A minibinder against a bacterial hemerythrin-like domain-containing protein

The surface this 68-residue binder covers is a largely helical face of a bacterial hemerythrin-like domain-containing protein, where leucine, isoleucine and methionine side chains lie among lysines and acidic residues. The structures and binding changes described here all come from prediction, not measurement.

Target: MSMLVERLKREHVSLVDALNKVKELGVGSKEGQHKLLSAKIGLLAHLKAEDGQLYPALNQEAKNNDSLKRTLDLFARDMEMVSKDALNFFEKYAHGGSGLEFAKDFGRLYTVLSQRITKEEKSLYPEYDKLSR

Starting binder: MSFFPFLFRILREQLLRKRERNKGNPKKQREIERAFRRADRIERRFKKDGFSSISDSDLYLIASIIDV

The binder's first helix runs from target D51 and M79 toward N88 and E91. Its third helix lies over target K40, I41 and L44, and the loop before that helix meets target K48. Every mutation is in the binder, and each mutant is built on and compared with the best design so far, the template.

1. Introduce R9→E/L59→A and what you get is a large decline in predicted binding. In the template, binder R9 forms a salt bridge with target E80, and binder L59 rests on target L44, A45 and K48. The mutant has no reliable pose to inspect. Placing an acid opposite an acid could hurt, as could shrinking a hydrophobic contact, but the two effects cannot be separated.

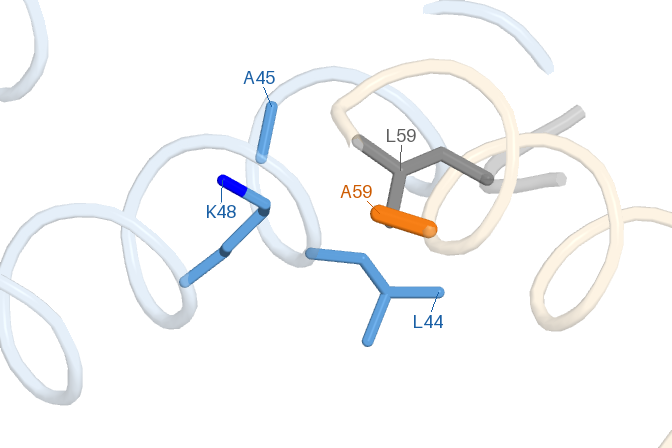
L59→A beside target L44, A45 and K48, with the old side chain gray, the new one orange and target residues blue. Here and below, any dashes link polar atoms that lie close in one sampled model; a bond that most other predictions lack is treated as absent in the text.

2. The R9→K mutant is predicted to be neither stronger nor weaker than the template. Lysine keeps the salt bridge to target E80, and binder D67 gains one to target K40. Either positive side chain seems to serve at position 9, and R9 stays.

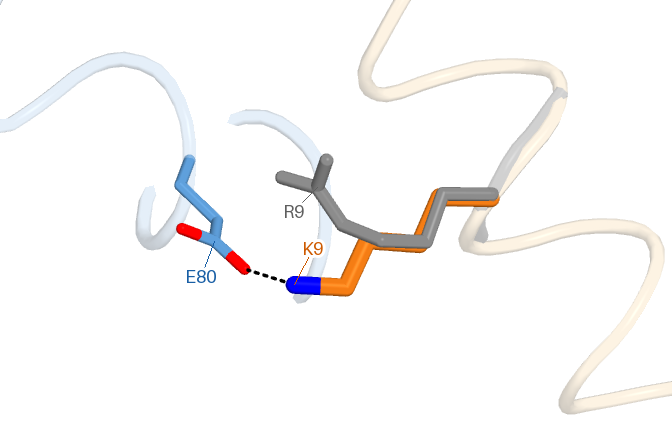
R9→K with target E80.

3. Bearing E13→Y/Y60→W, the binder is predicted to bind less strongly. Tyrosine at 13 gives up the salt bridge to target K84 and finds no steady partner, while tryptophan at 60 keeps target I41 and also reaches L37. Binder R17 loses target N88, and binder I62 loses target L44. The broken charge pair is a plausible cause, though neither mutation is tested alone.

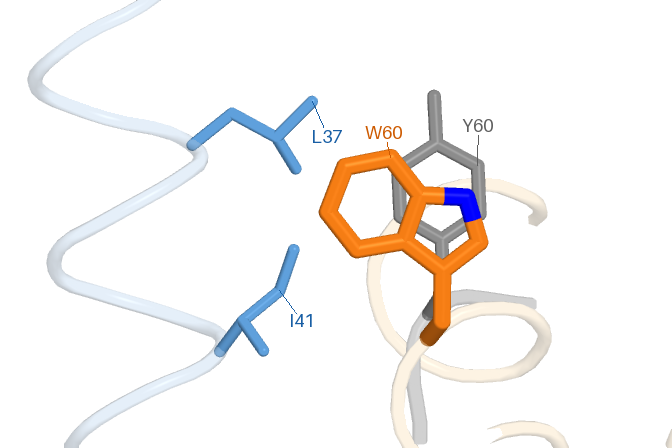
Y60→W with target L37 and I41.

4. The F3→V mutant looks like a step backward in predicted binding. Near the start of the first helix, the binder's phenylalanine touches target L44, L47, M79, S83 and L87. Valine keeps the backbone hydrogen bond to target D51 but packs only against D51 and M79. Binder L7 picks up target L47, while binder F6 and I10 lose some packing. Valine is probably too small to span this mostly hydrophobic patch.

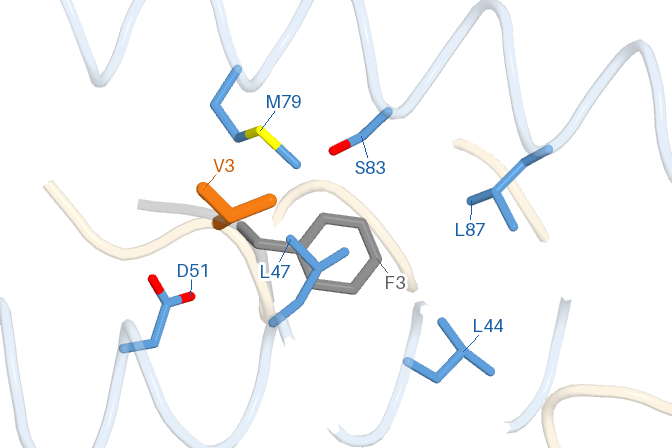
F3→V among target L44, L47, D51, M79, S83 and L87.

5. The S2→Y/R17→Q/L59→E mutant is expected to bind far less tightly than the template. Tyrosine at 2 trades a backbone hydrogen bond to target D51 for contacts with Y55 and N59, and glutamine at 17 lets go of target N88. Glutamate at 59 makes a salt bridge to target K48, but both it and binder I62 lose target L44. A charge may be a poor substitute for that hydrophobic cover, although all three mutations remain suspects.

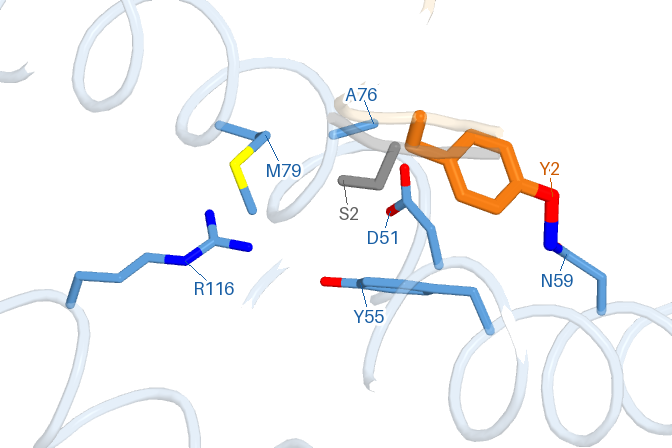
S2→Y with target residues including D51, Y55 and N59.

6. Once L7→R/F51→M/D67→L is made, the predicted grip is much looser, and the model cannot place the binder with confidence. In the template, binder L7 only grazes target L44 and L87, binder F51 lies against target D51 and G52, and binder D67 meets target H95. Arginine at 7 would bring a charge close to two leucines, which might be costly, but it shares the result with two other changes.

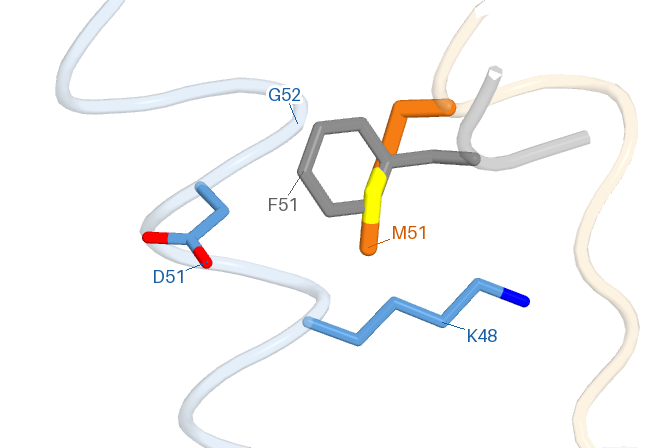
F51→M with target K48, D51 and G52.

7. Introduce P5→D/R21→K/I54→Y and predicted binding falls steeply, with no trustworthy pose. Before mutation, binder P5 has no steady target contact, R21 pairs with target E91, and I54 holds target K48 through packing and a backbone hydrogen bond. Lysine conserves the charge at 21, so crowding by tyrosine or a changed start to the first helix seems likelier, but the contacts cannot decide.

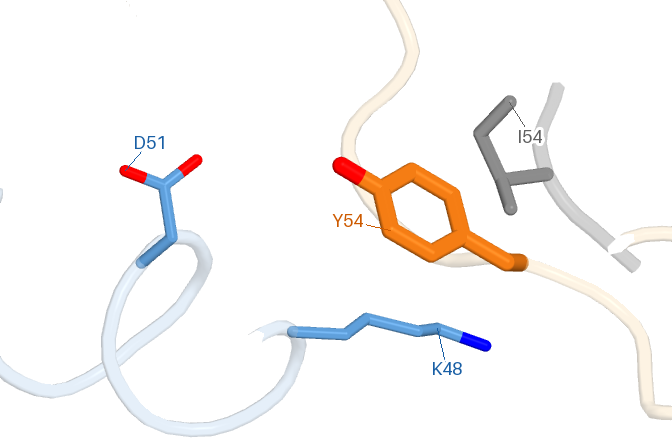
I54→Y with target K48 and D51.

8. Built on the same template, L59→F comes out as the weaker binder in the prediction. The ring still touches target L44 and K48 but misses A45, and nearby binder I62 comes off target L44. Since both side chains are hydrophobic, shape is the likely issue: branched leucine appears to fit this stretch of helix better than a flat ring.

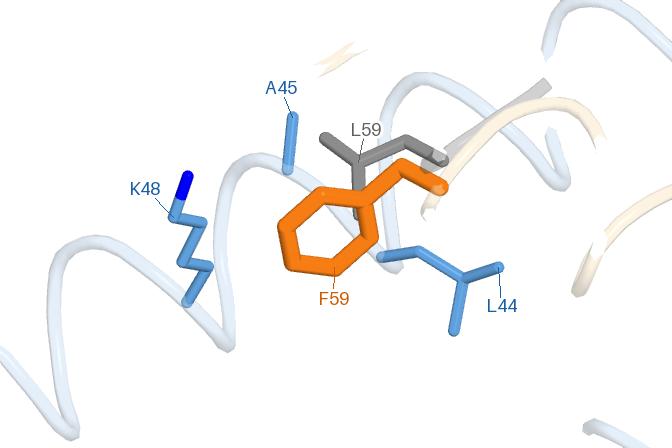
L59→F with target L44, A45 and K48.

9. With F3→M/P5→N, the modelled binder holds the target less strongly. Methionine at 3, like valine, packs only on target D51 and M79, while position 5 still has no steady contact. Binder I54 also loses its backbone hydrogen bond to target K48. The repeated loss of target L44, L47 and L87 suggests that a long, flexible chain cannot replace the ring, though P5→N may contribute.

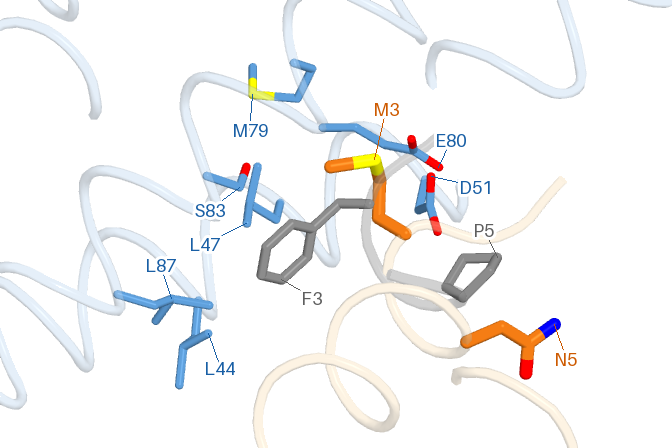
F3→M/P5→N with target residues including L44, L47, D51, M79 and L87.

10. Frankly, L59→Y looks like a big step backward in computed affinity. Like phenylalanine, tyrosine misses target A45 and costs binder I62 its contact with target L44. This time binder F4 and I54 also stop packing on target K48, and new contacts with target E91 and K40 do not compensate. The added hydroxyl presumably makes an awkward ring still harder to accommodate.

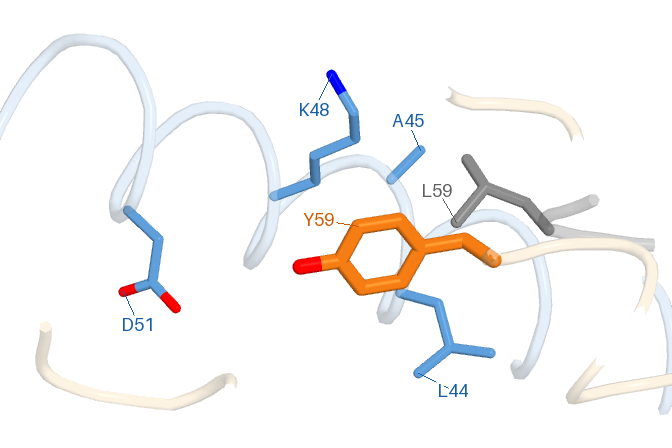
L59→Y with target L44, A45, K48 and D51.

11. The R17→Q mutant is predicted to bind about as tightly as the template, which is retained. The first helix loses a hydrogen bond to target N88, and binder I62 again leaves target L44. Both contacts therefore look dispensable here, so losing I62's packing is unlikely by itself to explain the results at position 59.

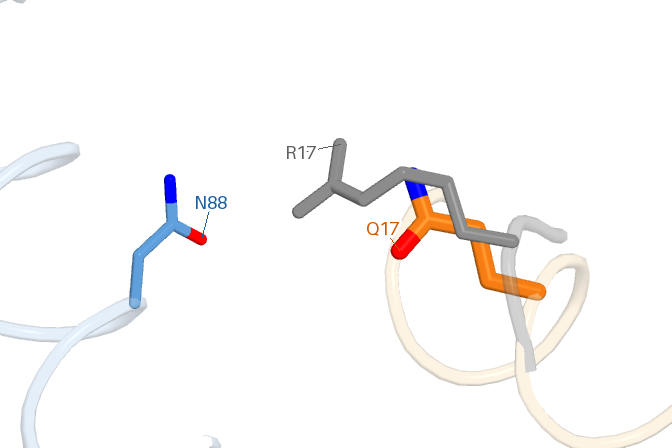
R17→Q with target N88.

12. Once S2→H is made, the expected grip is about the same. In the binder's N-terminal loop, histidine keeps the backbone hydrogen bond to target D51 and adds packing on Y55 and A76. The extra contact brings no evident benefit, so serine stays.

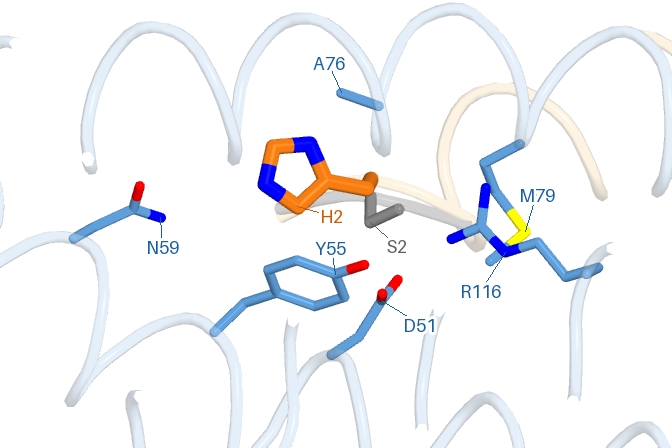
S2→H with target residues including D51, Y55 and A76.

13. Introduce F6→H/L16→A and you get an improvement in predicted binding. Histidine at 6 packs on target M79 and E80 just as phenylalanine did, and binder R9 now packs against target E80 too. Position 16 has no steady target contact before or after. A more polar ring may suit the acidic neighbor, but the contacts hardly explain the gain and neither mutation can claim it alone. This mutant becomes the template.

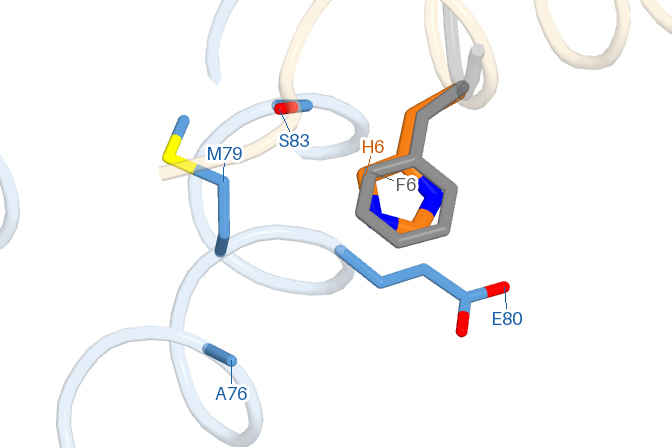
F6→H with target A76, M79, E80 and S83.

14. Made from the new template, F3→T/F51→N is predicted to be the weaker binder. Threonine at 3 keeps the backbone hydrogen bond to target D51, but its packing shrinks to target M79 alone. Asparagine at binder position 51 adds hydrogen bonds to target D51 and the backbone of K48. Given the valine result, I suspect the missing ring at 3, although asparagine may share the cost.

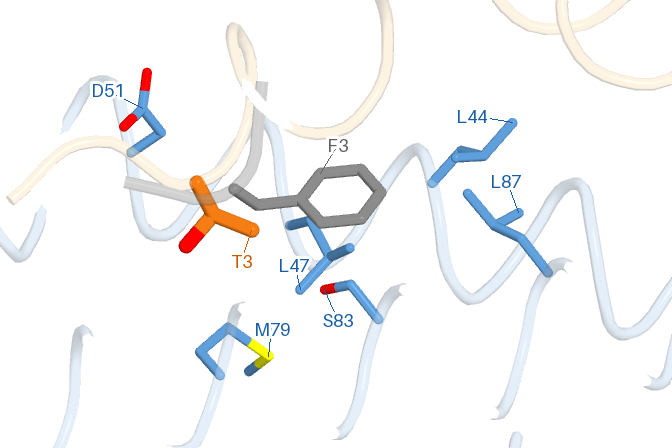
F3→T among target L44, L47, D51, M79, S83 and L87.

15. Bearing Q14→I, the binder is predicted to bind much more strongly. Midway along the first helix, glutamine hydrogen-bonds to target N88 and the backbone of L87, and touches E91. Isoleucine gives up both bonds and packs on target L87 and E91. Binder K18 gains a salt bridge to target E91, and binder D56 gains one to target K48. Covering an exposed leucine with a nonpolar side chain is probably worth more than hydrogen bonds that water can supply. I14 is carried forward.

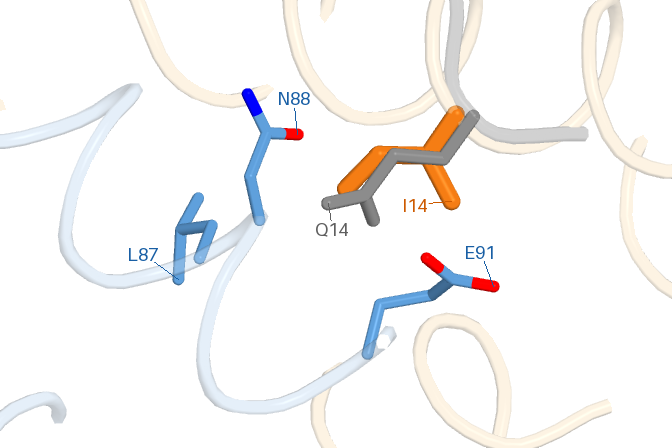
Q14→I with target L87, N88 and E91.

16. The S2→M/F51→V/A63→S mutant looks like an improvement in modelled binding. Methionine at 2 packs on target D51 and Y55, without serine's backbone hydrogen bond. Valine at binder position 51 keeps target K48 and D51 but releases G52, and binder I54 recovers a backbone hydrogen bond to target K48. Serine at 63 adds a hydrogen bond to target K40, a natural partner for a hydroxyl. Any of these could help, and all three mutations enter the template.

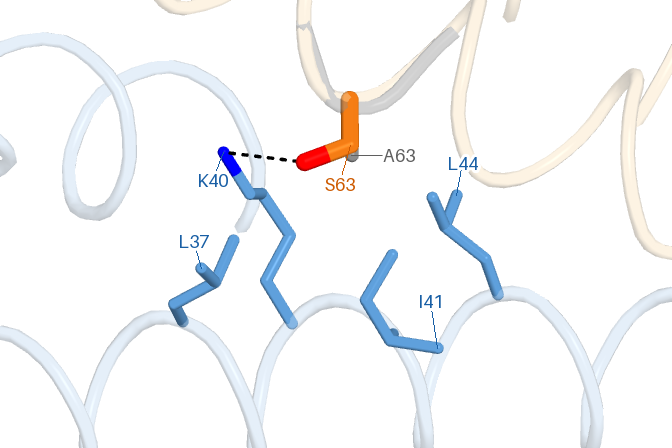
A63→S with target L37, K40, I41 and L44.

17. The R17→H/I62→V mutant binds about as tightly as the template in the prediction. Histidine at 17 loses the hydrogen bond to target N88, as glutamine did, while valine at 62 still reaches target L44. Both positions seem tolerant, and neither change is kept.

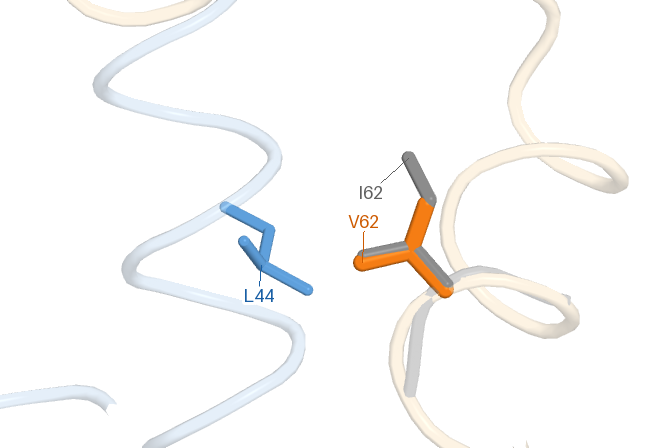
I62→V with target L44.

18. Once I62→V is made on its own, the computed grip again matches the template's. Valine maintains the contact with target L44, while binder M1 and M2 shuffle partners around target D51. Isoleucine's extra carbon apparently matters little here, and the template is unchanged.

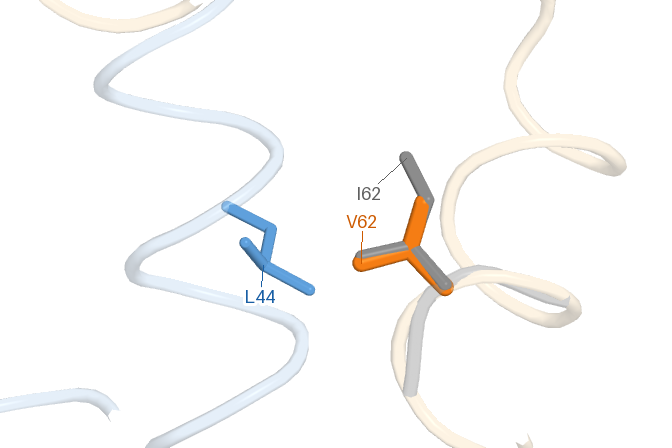
I62→V, as a single mutation, with target L44.

19. Introduce M1→S/Y60→L and there is no real shift in predicted binding. Serine at the binder's N-terminus drops methionine's contacts with target Y55, N59 and A76, while leucine at 60 covers target I41 as tyrosine did. Neither the terminal packing nor the aromatic ring appears essential, and the template stands.

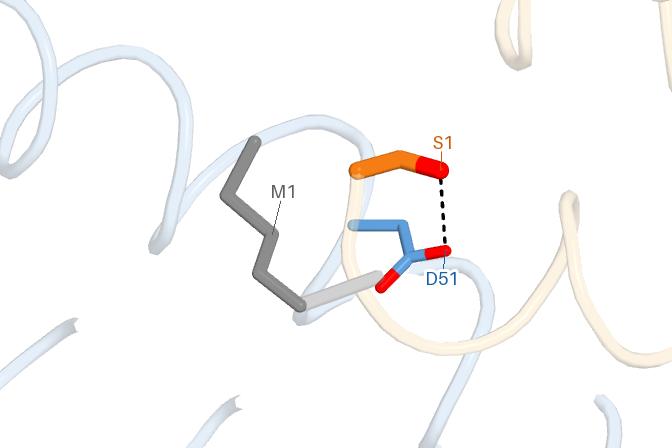
M1→S near target D51, with the old binder laid onto the new pose.

The best design is mutant 16, which carries S2→M/F6→H/Q14→I/L16→A/F51→V/A63→S relative to the start. Its interface is modelled with confidence, and its predicted binding is far better than the starting binder's.

Final binder: MMFFPHLFRILREILARKRERNKGNPKKQREIERAFRRADRIERRFKKDGVSSISDSDLYLISSIIDV

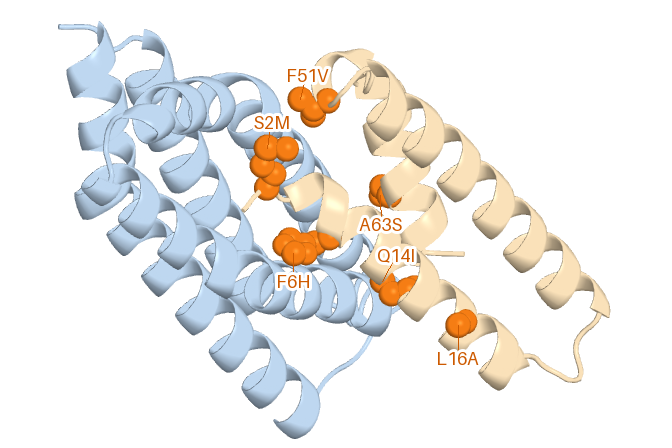
The final complex, with the target pale blue, the binder pale orange and side chains that differ from the start as orange spheres.

On this target, the predictions favor well-fitted hydrophobic side chains at three binder positions: phenylalanine at 3 across target L44, L47, M79 and L87, isoleucine at 14 against target L87, and leucine at 59 over target L44, A45 and K48. Around them, the favored design keeps backbone hydrogen bonds from binder F3 and F4 to target D51. It also matches charges, with arginine or lysine at 9 for target E80, glutamate at 13 for target K84, and K18 and R21 for target E91, though the need for each pair is not isolated. Binder H6, M2, V51 and S63 are supported only in the combinations that brought them in, while positions 1, 17, 60 and 62 tolerate some change.

The predictions argue against smaller or nonaromatic replacements at 3, aromatic rings at 59 and a return to glutamine at 14. Alanine or glutamate at 59, an acid at 9 and arginine at 7 also deserve caution, although each appears only alongside other mutations.